Designing a nanobody against Aquifex aeolicus ThiD

The target is hydroxymethylpyrimidine/phosphomethylpyrimidine kinase (ThiD) from Aquifex aeolicus.

Target sequence: MIALSIAGFDNSGGAGTLADIRTFKHFGIYGVAVITALAVQNTQKVYEVFPIPPDVVKEELKAIFEDFPIKGVKIGMLANKEIAEVVYETLKSKKTNFIVLDPVFRSKSGRELLSEEGVEFLKSEFIKIVDLITPNVPEAEILCGEEIKSLEDVKNCAQKIYSLGAKSVLIKGGHLKGNYAIDILYDGKSFYEFKAPKIAGKTPRGTGCVYSSAILANYLRHKDLIKAIKTAKDFITEAIKNSKKLGKGYEIMDF

Starting nanobody, numbered sequentially rather than by an antibody scheme: EVQLVESGGRLVRTGGSLRLSCAASGRTFSDYWMGWFRQAPGKEREVVAAIYRSGGSTWHADFVKGRFTISRDNAKNTVYLQMNSLKPEDTAVYYCAADYSGYEFDYWGQGTQVTVSS

Predicted complex (target, then binder):
């Protein structure tokens, strides 16, 4: 079973392709990667992000698909519209079992990780080939065009994102329930709730990347999206709890 | 990046009142859900209260409901915890935290000590 990570390279190892591959390996999935951008960062700061030339991304995709029977794809940071277009054109012509998009638009520090033109392309075209999109609250608000202030807003926003063309939508957070992290899945028919404790005092990098990669890995293992999300939610909760300060800044999920 | 600084912790008698403040600097304060947590010696950190980005919606843990009130002033980049009817079991280090994604608290202050004496 082989999964592809299409994401940025976080050289601290906390997020991006390194975190995706480590997550795939944890669940017994052989991971391969296509790098969309190089980050110069550590656990304290992102100094610079260099997008990979789109033609290089295209050649990496070609090389991987020529050699490996890719069963699932996890997509993270895309950097710009040109890279998003290359990825989209490649994937729409390929038969894979499952495509998970983690729609990374901005870093926690506010750095742009996909251009405005890239976001518009994602909403109008890219989203239509996606089996599961996993936005957090700010990302979901950008996708649906509305502010999320309640569970009802989360459900309404999930339905709007679904109407853009994704086969299923998992919105992470968006309900003020104190000690709990609550995610809402809309699969086009029903809503499902996934609840786990928020872990206080831990601020690891890569929570979104690890969560989305764990969902893909468990979907490939079980072929059951609800079970995959539940397993991934429990895993990420435990990984956050066990995260370690390996450098001078943010914790890293060591698994 | 957001930096959070708590203040106002001190020694207070049982039944007394205290107001904690948390000043935020850096990124736009109004983008964050804010929360107060506490940690007593030898115990895990626990959430006390949380407040929505606009300040209209709040949540309070059952063990402080009716006694503590979270509020925020986005113009001053400050979140508050009004603590009334204090009990010895409220003795803890109180932490301010910020949540950008609506999913997890990403930024934490260094804490302020509250001690409630009999």
């Amino acid at each position: 079973m082989i999964a592809l990570s299409i994401a940025g390279f976080d050289n601290s190892g906390g997020a991006g392709t390194l975190a995706d591959i480590r997550t795939f390996k944890h669940f017994g999935i052989y991971g391969v990667a296509v790098i969309t951008a190089l980050a110069v960062q550590n656990t304290q700061k992102v100094y610079e992000v260099f997008p990979i030339p789109p033609d290089v991304v295209k050649e990496e995709l070609k090389a991987i698909f020529e050699d490996f029977p890719i069963k699932g794809v996890k997509i993270g940071m895309l950097a710009n519209k040109e890279i998003a277009e290359v990825v989209y054109e490649t994937l729409k012509s390929k038969k894979t079992n499952f495509i998970v998009l983690d729609p990374v638009f901005r870093s926690k520090s506010g750095r742009e990780l996909l251009s405005e033109e890239g976001v518009e392309f994602l909403k109008s075209e890219f989203i239509k080939i996606v089996d599961l999109i996993t936005p957090n609250v700010p990302e979901a608000e950008i996708l649906c065009g509305e502010e999320i202030k309640s569970l009802e807003d989360v459900k309404n926003c999930a339905q709007k994102i679904y109407s853009l063309g994704a086969k299923s939508v998992l919105i992470k957070g968006g309900h003020l329930k104190g000690n709990y992290a609550i995610d809402i899945l809309y699969d086009g028919k029903s809503f499902y709730e996934f609840k786990a404790p928020k872990i206080a005092g831990k601020t690891p990098r890569g929570t979104g990347c690890v969560y989305s990669s764990a969902i893909l890995a468990n979907y490939l293992r079980h072929k059951d999206l609800i079970k995959a999300i539940k397993t991934a939610k429990d895993f990420i909760t435990e990984a956050i709890k066990n995260s370690k300060k390996l450098g001078k800044g943010y914790e890293i999920m060591d698994f | 990046e957001v930096q959070l600084v708590e203040s106002g912790g001190r020694l207070v008698r049982t039944g007394g009142s205290l107001r904690l403040s948390c000043a935020a600097s850096g990124r736009t304060f109004s983008d964050y859900w804010m929360g107060w947590f506490r940690q007593a010696p030898g115990k895990e950190r626990e959430v006390v209260a949380a407040i929505y980005r606009s300040g209209g919606s709040t949540w309070h843990a059952d063990f402080v409901k009716g006694r503590f009130t979270i509020s925020r002033d986005n113009a001053k980049n400050t979140v508050y915890l009004q603590m009334n009817s204090l009990k010895p079991e409220d003795t803890a280090v109180y932490y301010c935290a910020a949540d950008y994604s609506g999913y997890e608290f990403d930024y934490w202050g260094q804490g302020t000590q509250v001690t409630v004496s009999s």

Every structure and every effect on binding described here comes from computation, not experiment.

How does replacing the binder's Ser57 with Tyr, in CDR2, look for binding?

Prediction: Probably poor; binding seems to deteriorate. Neither the starting design nor the variant settles into a reliable position on the target, so contacts cannot explain the result. The starting design remains the running best.

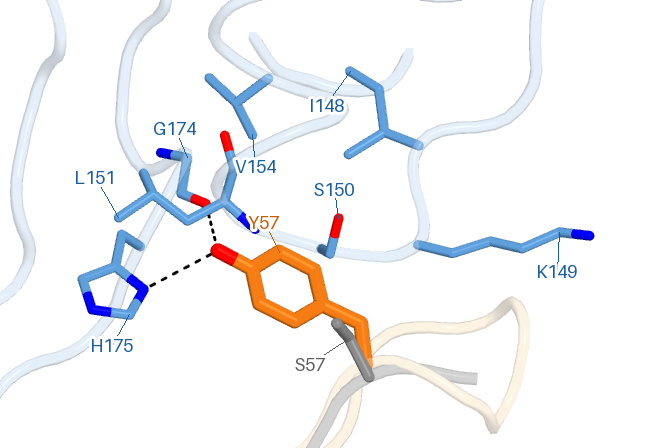
Ser57 to Tyr near target Lys149 and Ser150, with the old binder laid onto the new pose, the old side chain gray, the new one orange and target residues blue. These views use one predicted model apiece and draw its polar contacts as dashes; the text follows the consensus of the predictions, so the two can differ.

Is Trp33 to Leu, in the binder's CDR1, an upgrade?

Prediction: No, probably a downgrade. Leucine is smaller than tryptophan and still hydrophobic, but the binder's placement stays uncertain, leaving no dependable contacts to interpret.

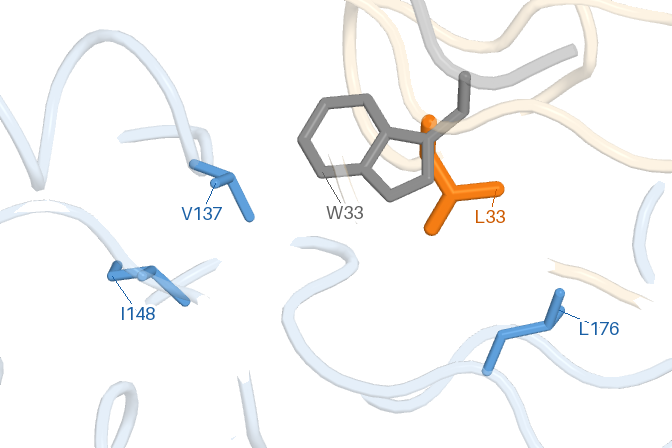
Trp33 to Leu, with target Val137, Ile148 and Leu176.

Would a binder with Trp59 to Leu, in CDR2, outcompete the running best for the target?

Prediction: No, it would probably lose. Removing this aromatic ring also leaves the binding geometry unresolved, and the starting design is kept.

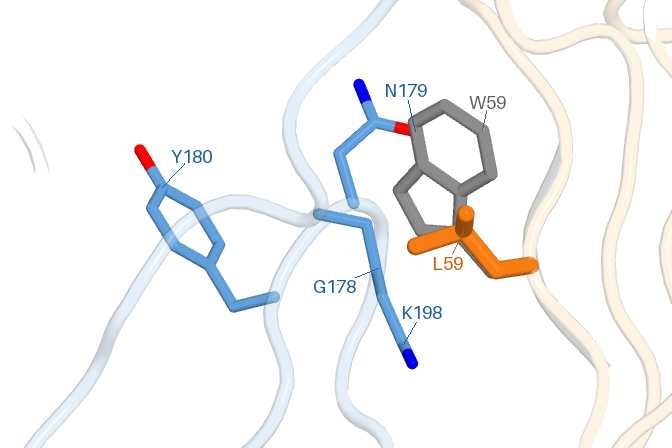
Trp59 to Leu near target Gly178, Asn179 and Lys198, with the old binder laid onto the new pose.

How does a binder with Trp33 to Ala fare against the target, compared with the running best?

Prediction: It fares far better. The nanobody now adopts a well-defined position, although Ala33 itself makes no consistent contact with the target. A reasonable inference is that tryptophan obstructs the fit and leucine is still too large to clear it. This variant becomes the running best.

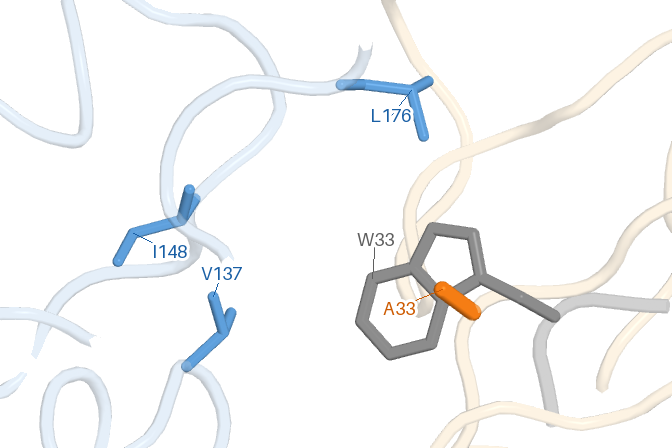
Trp33 to Ala, with target Val137, Ile148 and Leu176.

How would Arg27 to Ser, in the binder's CDR1, change the interaction with the target?

Prediction: It likely wouldn't change it. Arginine hydrogen-bonds to the backbone of target Gly110 but sits near the equally positive target Arg106. Serine only grazes target Ser109, so lost bonding and relieved repulsion may cancel. Contacts also rearrange elsewhere, and the replacement is not kept.

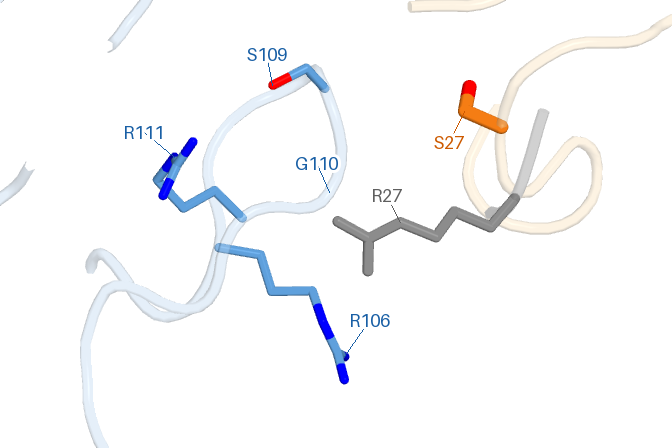
Arg27 to Ser, with target Arg106, Ser109 and Gly110.

How do Tyr103 to Trp and Glu104 to Leu, both in the binder's CDR3, look for binding?

Prediction: Unremarkable, with binding about unchanged. The tyrosine lies against target Lys172, Tyr211 and Ile240. Tryptophan leaves Ile240 but reaches further target residues, including Ile236, and hydrogen-bonds to target Asp183. Leucine gives up the glutamate's salt bridge to target Lys108 for glancing contacts. Gains and losses may offset each other, and the running best stands.

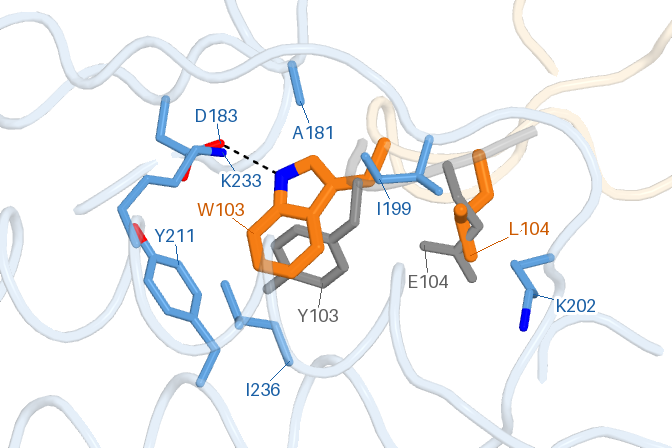
Tyr103 to Trp and Glu104 to Leu, with target Asp183, Ile199, Tyr211 and Ile236.

Is the combination of Arg27 to Phe, Ala50 to Glu and Glu104 to Leu an upgrade for the binder?

Prediction: No, a large downgrade. The binder shifts, and its Phe27 finds no stable partner. In CDR2, Glu50 forms a salt bridge with target Lys198, but binder Tyr52 loses its hydrogen bonds to the backbone of target Gly174 and Leu176. A charge beside the hydrophobic target Leu176 may be disruptive, though this round cannot separate the replacements. None is kept.

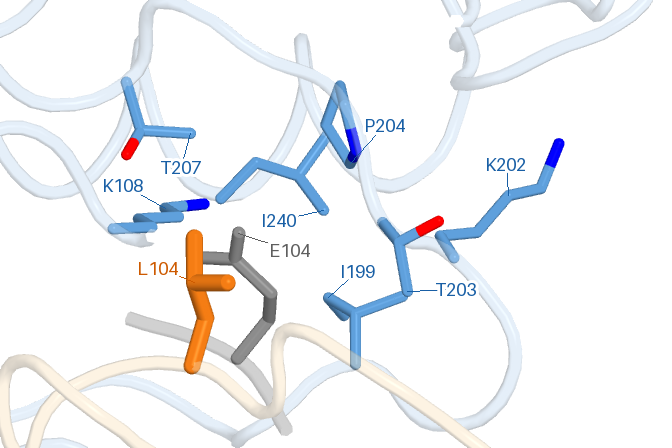
Glu104 to Leu, with target Lys108, Pro204 and Thr207.

Would a binder with Asp99 to Glu and Glu104 to Leu, both in CDR3, outcompete the running best?

Prediction: Yes, plausibly it would. Binder Glu99 preserves the aspartate's salt bridge to target Lys198. Leu104 now nestles against target Thr203, Pro204 and Ile240, a patch that seems suited to a nonpolar side chain. Target Lys108 loses the glutamate as a partner but gains contact with binder Tyr107. Both replacements are carried forward.

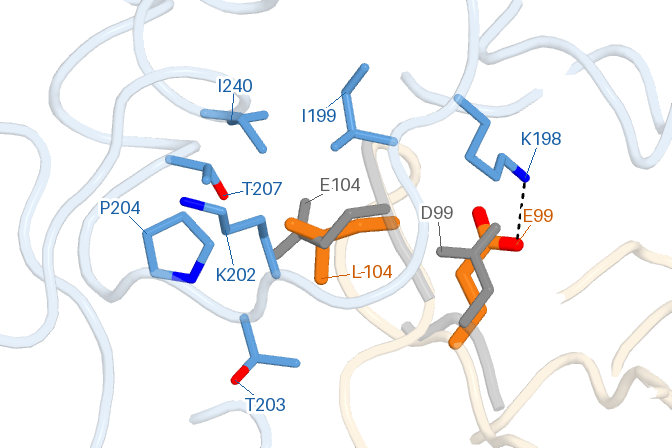
Glu104 to Leu and Asp99 to Glu, with target Lys198, Thr203, Pro204 and Ile240.

How does a binder with Arg27 to Phe, Gly102 to Leu and Tyr103 to Ser fare beside the running best?

Prediction: It fares far worse. Phenylalanine loses the arginine's hold on target Ser109 and Gly110. In CDR3, Leu102 presses against target Gly173 and Gly174, while Ser103 trades the tyrosine's contacts with target Lys172, Thr207 and Tyr211 for a hydrogen bond to the Gly173 backbone. The binder shifts, and CDR2 loses contacts with target Leu176. Losing the ring is one plausible cause, and the variant is dropped.

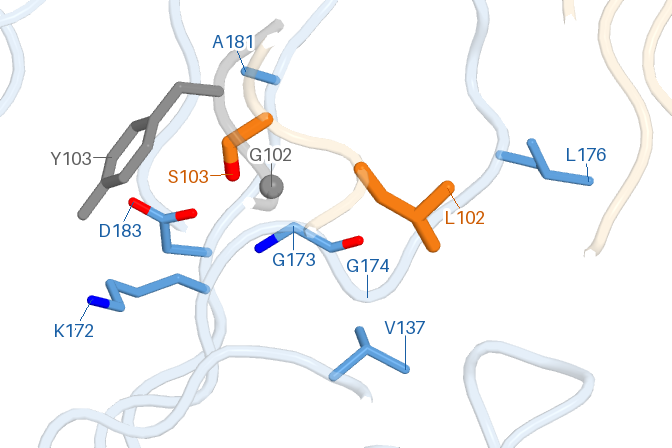
Tyr103 to Ser and Gly102 to Leu, with target Lys172, Gly173 and Gly174.

How would Tyr32 to His, in the binder's CDR1, together with Glu99 to Asp change the interaction?

Prediction: It would weaken it greatly. The running best hydrogen-bonds through Tyr32 to the backbone of target Lys108 and pairs Glu99 with target Lys198, whereas the variant cannot be placed reliably. Aspartate made that same salt bridge earlier, so suspicion falls on the histidine, although it is not tested alone. Neither replacement is kept.

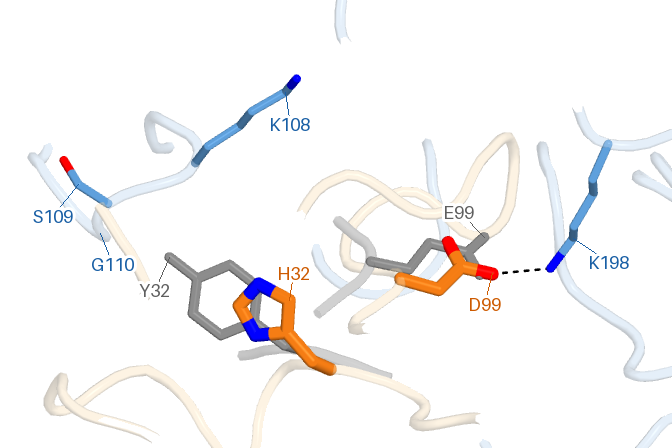
Glu99 to Asp and Tyr32 to His, with target Lys108, Ser109 and Lys198.

How do the binder replacements Arg27 to Ser, Ala50 to Leu and Glu99 to Asp look for binding?

Prediction: Promising; binding improves. Where alanine touches target Leu176, leucine extends to target Lys177 too, and binder Ala33 now also meets Leu176. Asp99 keeps the salt bridge to target Lys198, while Ser27 merely brushes target Ser109. Since Ser27 was neutral alone, fuller hydrophobic packing at position 50 is a likely but unproven explanation. All three enter the running best.

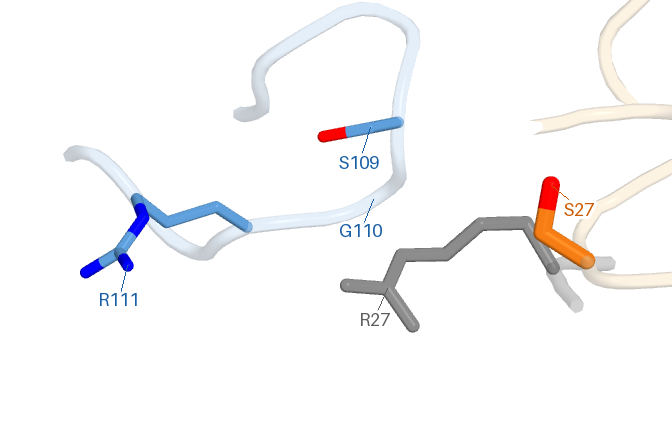
Arg27 to Ser, with target Ser109, Gly110 and Arg111.

Is Thr28 to Glu, in the binder's CDR1, combined with Ser57 to Trp an upgrade?

Prediction: No, a large downgrade. The variant has no dependable position on the target. Beforehand, binder Thr28 hardly reaches target Lys108, but Ser57 sits against target Ser150 and hydrogen-bonds to the backbone of target Lys149. Such a close approach may leave no room for a large ring, which would fit the probable loss with tyrosine there. The running best is unchanged.

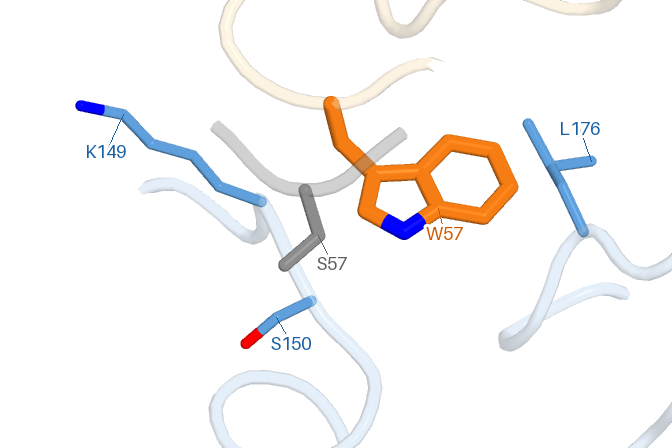
Ser57 to Trp, with target Lys149, Ser150 and Leu176.

Would a binder with Trp59 to Thr and, in CDR3, Asp106 to Ile outcompete the running best?

Prediction: No, plausibly it would lose by a wide margin. Threonine hydrogen-bonds to the backbone of target Leu176 but no longer covers target Lys177 and Gly178 as tryptophan does. Isoleucine touches target Thr203 and forfeits the aspartate's salt bridge to target Lys108. Either loss could matter, so the binder keeps Trp59 and Asp106.

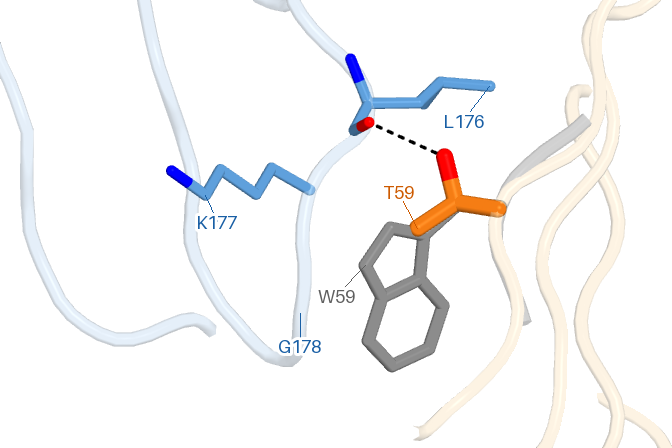
Trp59 to Thr, with target Leu176, Lys177 and Gly178.

Compared with the running best, how does a binder with Thr28 to Arg, Ser101 to Glu and Leu104 to Phe fare?

Prediction: It fares slightly better. Arg28 reaches the backbone of target Ser107 and Lys108 with hydrogen bonds, despite the like charge of target Arg106 nearby. In CDR3, Phe104 retains the leucine's contacts and adds target Thr207, while Glu101, like serine, only skims the target. Binder Tyr32, Tyr100 and Tyr103 lose hydrogen bonds, perhaps limiting the gain, though Tyr103 forms a new one with target Ile199. All three replacements are kept.

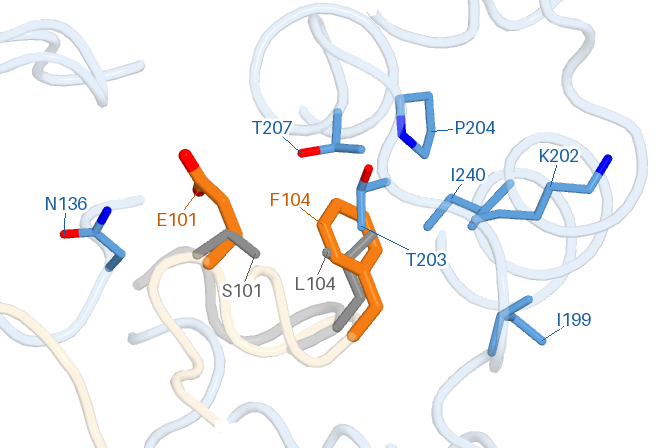
Leu104 to Phe and Ser101 to Glu, with target Asn136, Pro204, Thr207 and Ile240.

How would Arg28 to Glu, Ser57 to Glu and the framework replacement Ala61 to Asp change the binder's interaction with the target?

Prediction: They likely wouldn't change it. Glu28 loses the arginine's hydrogen bonds, but Glu57 reaches the backbone of target Leu151, and binder Asp31 gains a salt bridge to target Arg106. Position 61 makes no lasting contact either way. The changes may balance, and none is carried forward.

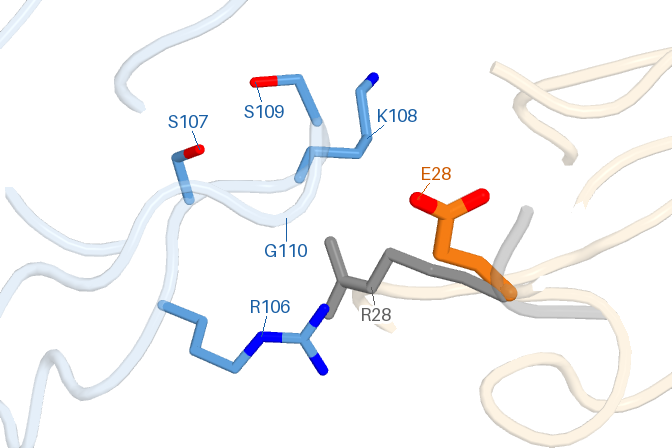
Arg28 to Glu, with target Arg106, Ser107 and Lys108.

How do Ser57 to Asp and Asp99 to Glu in the binder look for binding?

Prediction: Unremarkable, with binding about the same. Asp57 keeps the backbone pairing with target Lys149 and the contact with target Ser150, though not the serine's side-chain hydrogen bond. Glu99 still bridges to target Lys198, suggesting that either acid serves there. The running best stands.

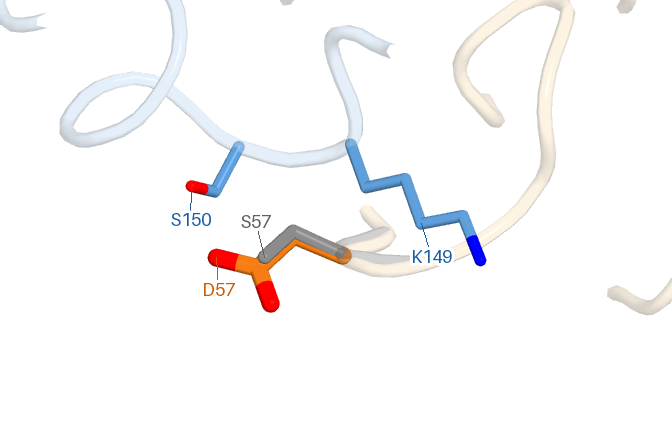
Ser57 to Asp, with target Lys149 and Ser150.

Is a binder with Ser57 to Glu, Glu101 to Gln and Tyr103 to Phe an upgrade?

Prediction: Yes, an upgrade. Glu57 again hydrogen-bonds to the backbone of target Leu151, and Gln101 stays as peripheral as the glutamate. Phe103 loses a backbone hydrogen bond with target Ile199 but adds target Lys172 and Ile236 to its contacts with Thr207, Tyr211 and Ile240. This largely nonpolar pocket may prefer a ring without a hydroxyl, although no replacement is isolated. All three join the running best.

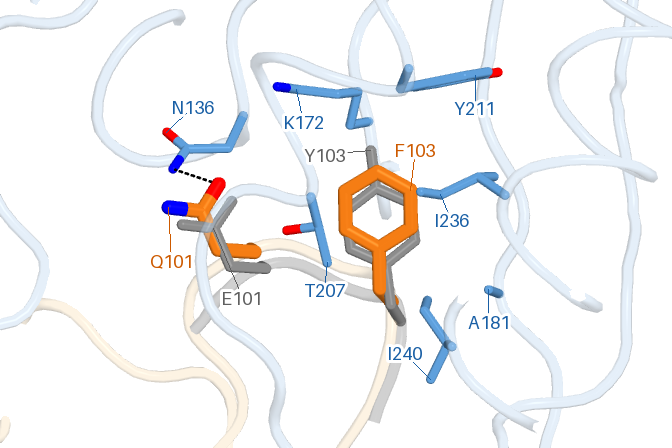
Tyr103 to Phe and Glu101 to Gln, with target Asn136, Lys172, Tyr211, Ile236 and Ile240.

Would a binder with Ser27 to Phe, Arg28 to Thr and, in CDR3, Tyr107 to His outcompete the running best?

Prediction: No, plausibly it would lose narrowly. None of the new side chains holds a contact with the target. Binder Ser27 and Tyr107 had little to lose, so the cost may lie in removing Arg28, with its hydrogen bonds to the backbone of target Ser107 and Lys108. The variant is set aside.

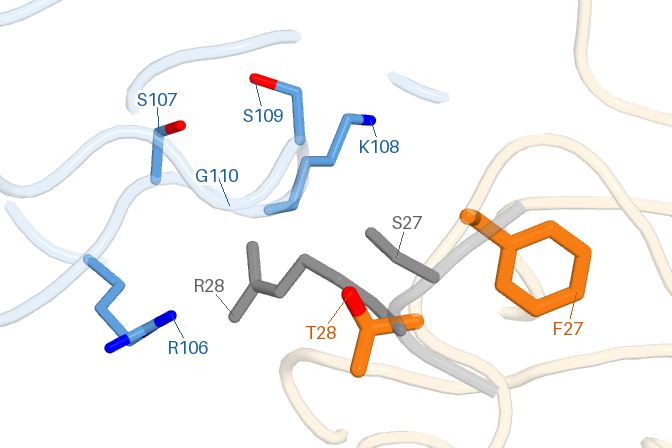
Arg28 to Thr and Ser27 to Phe, with target Ser107, Lys108 and Gly110.

The best design overall carries Arg27 to Ser, Thr28 to Arg, Trp33 to Ala, Ala50 to Leu, Ser57 to Glu, Ser101 to Gln, Tyr103 to Phe and Glu104 to Phe. It is predicted to bind far better than the start, through a confidently modelled interface.

Final sequence: EVQLVESGGRLVRTGGSLRLSCAASGSRFSDYAMGWFRQAPGKEREVVALIYRSGGETWHADFVKGRFTISRDNAKNTVYLQMNSLKPEDTAVYYCAADYQGFFFDYWGQGTQVTVSS

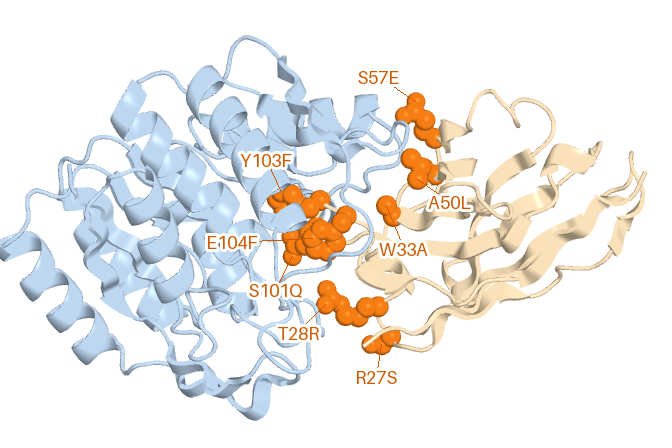
The whole final complex, with the target pale blue, the binder pale orange and side chains that differ from the start as orange spheres.

What, then, does this target want from a binder? Most clearly, the predictions favor a small side chain at binder position 33, where alanine alone brings a large gain. The other gains come from combined replacements, so their lessons are less certain. Nearby, the models favor nonpolar cover for target Leu176 from binder Leu50 and Tyr52, with Trp59 over target Lys177 and Gly178. Binder position 57 pairs with the backbone of target Lys149 and accepts Ser, Asp or Glu.

In CDR3, the predictions favor an aromatic ring at 103, against target Tyr211, Ile236 and Ile240, and Leu or Phe at 104, against target Thr203 and Pro204. Charged partners complete the modelled interface: either acid at binder 99 for target Lys198, binder Asp106 for target Lys108, and binder Arg53 for target Glu141. Binder Arg28 adds hydrogen bonds to the target backbone at Ser107 and Lys108.

The predictions argue against bulk at binder position 33 and large rings at 57. They also suggest caution with His32, Glu50, Leu102, Ser103 and the removal of Trp59 or Asp106, each of which appears in a binder predicted to be far worse, though always alongside other replacements.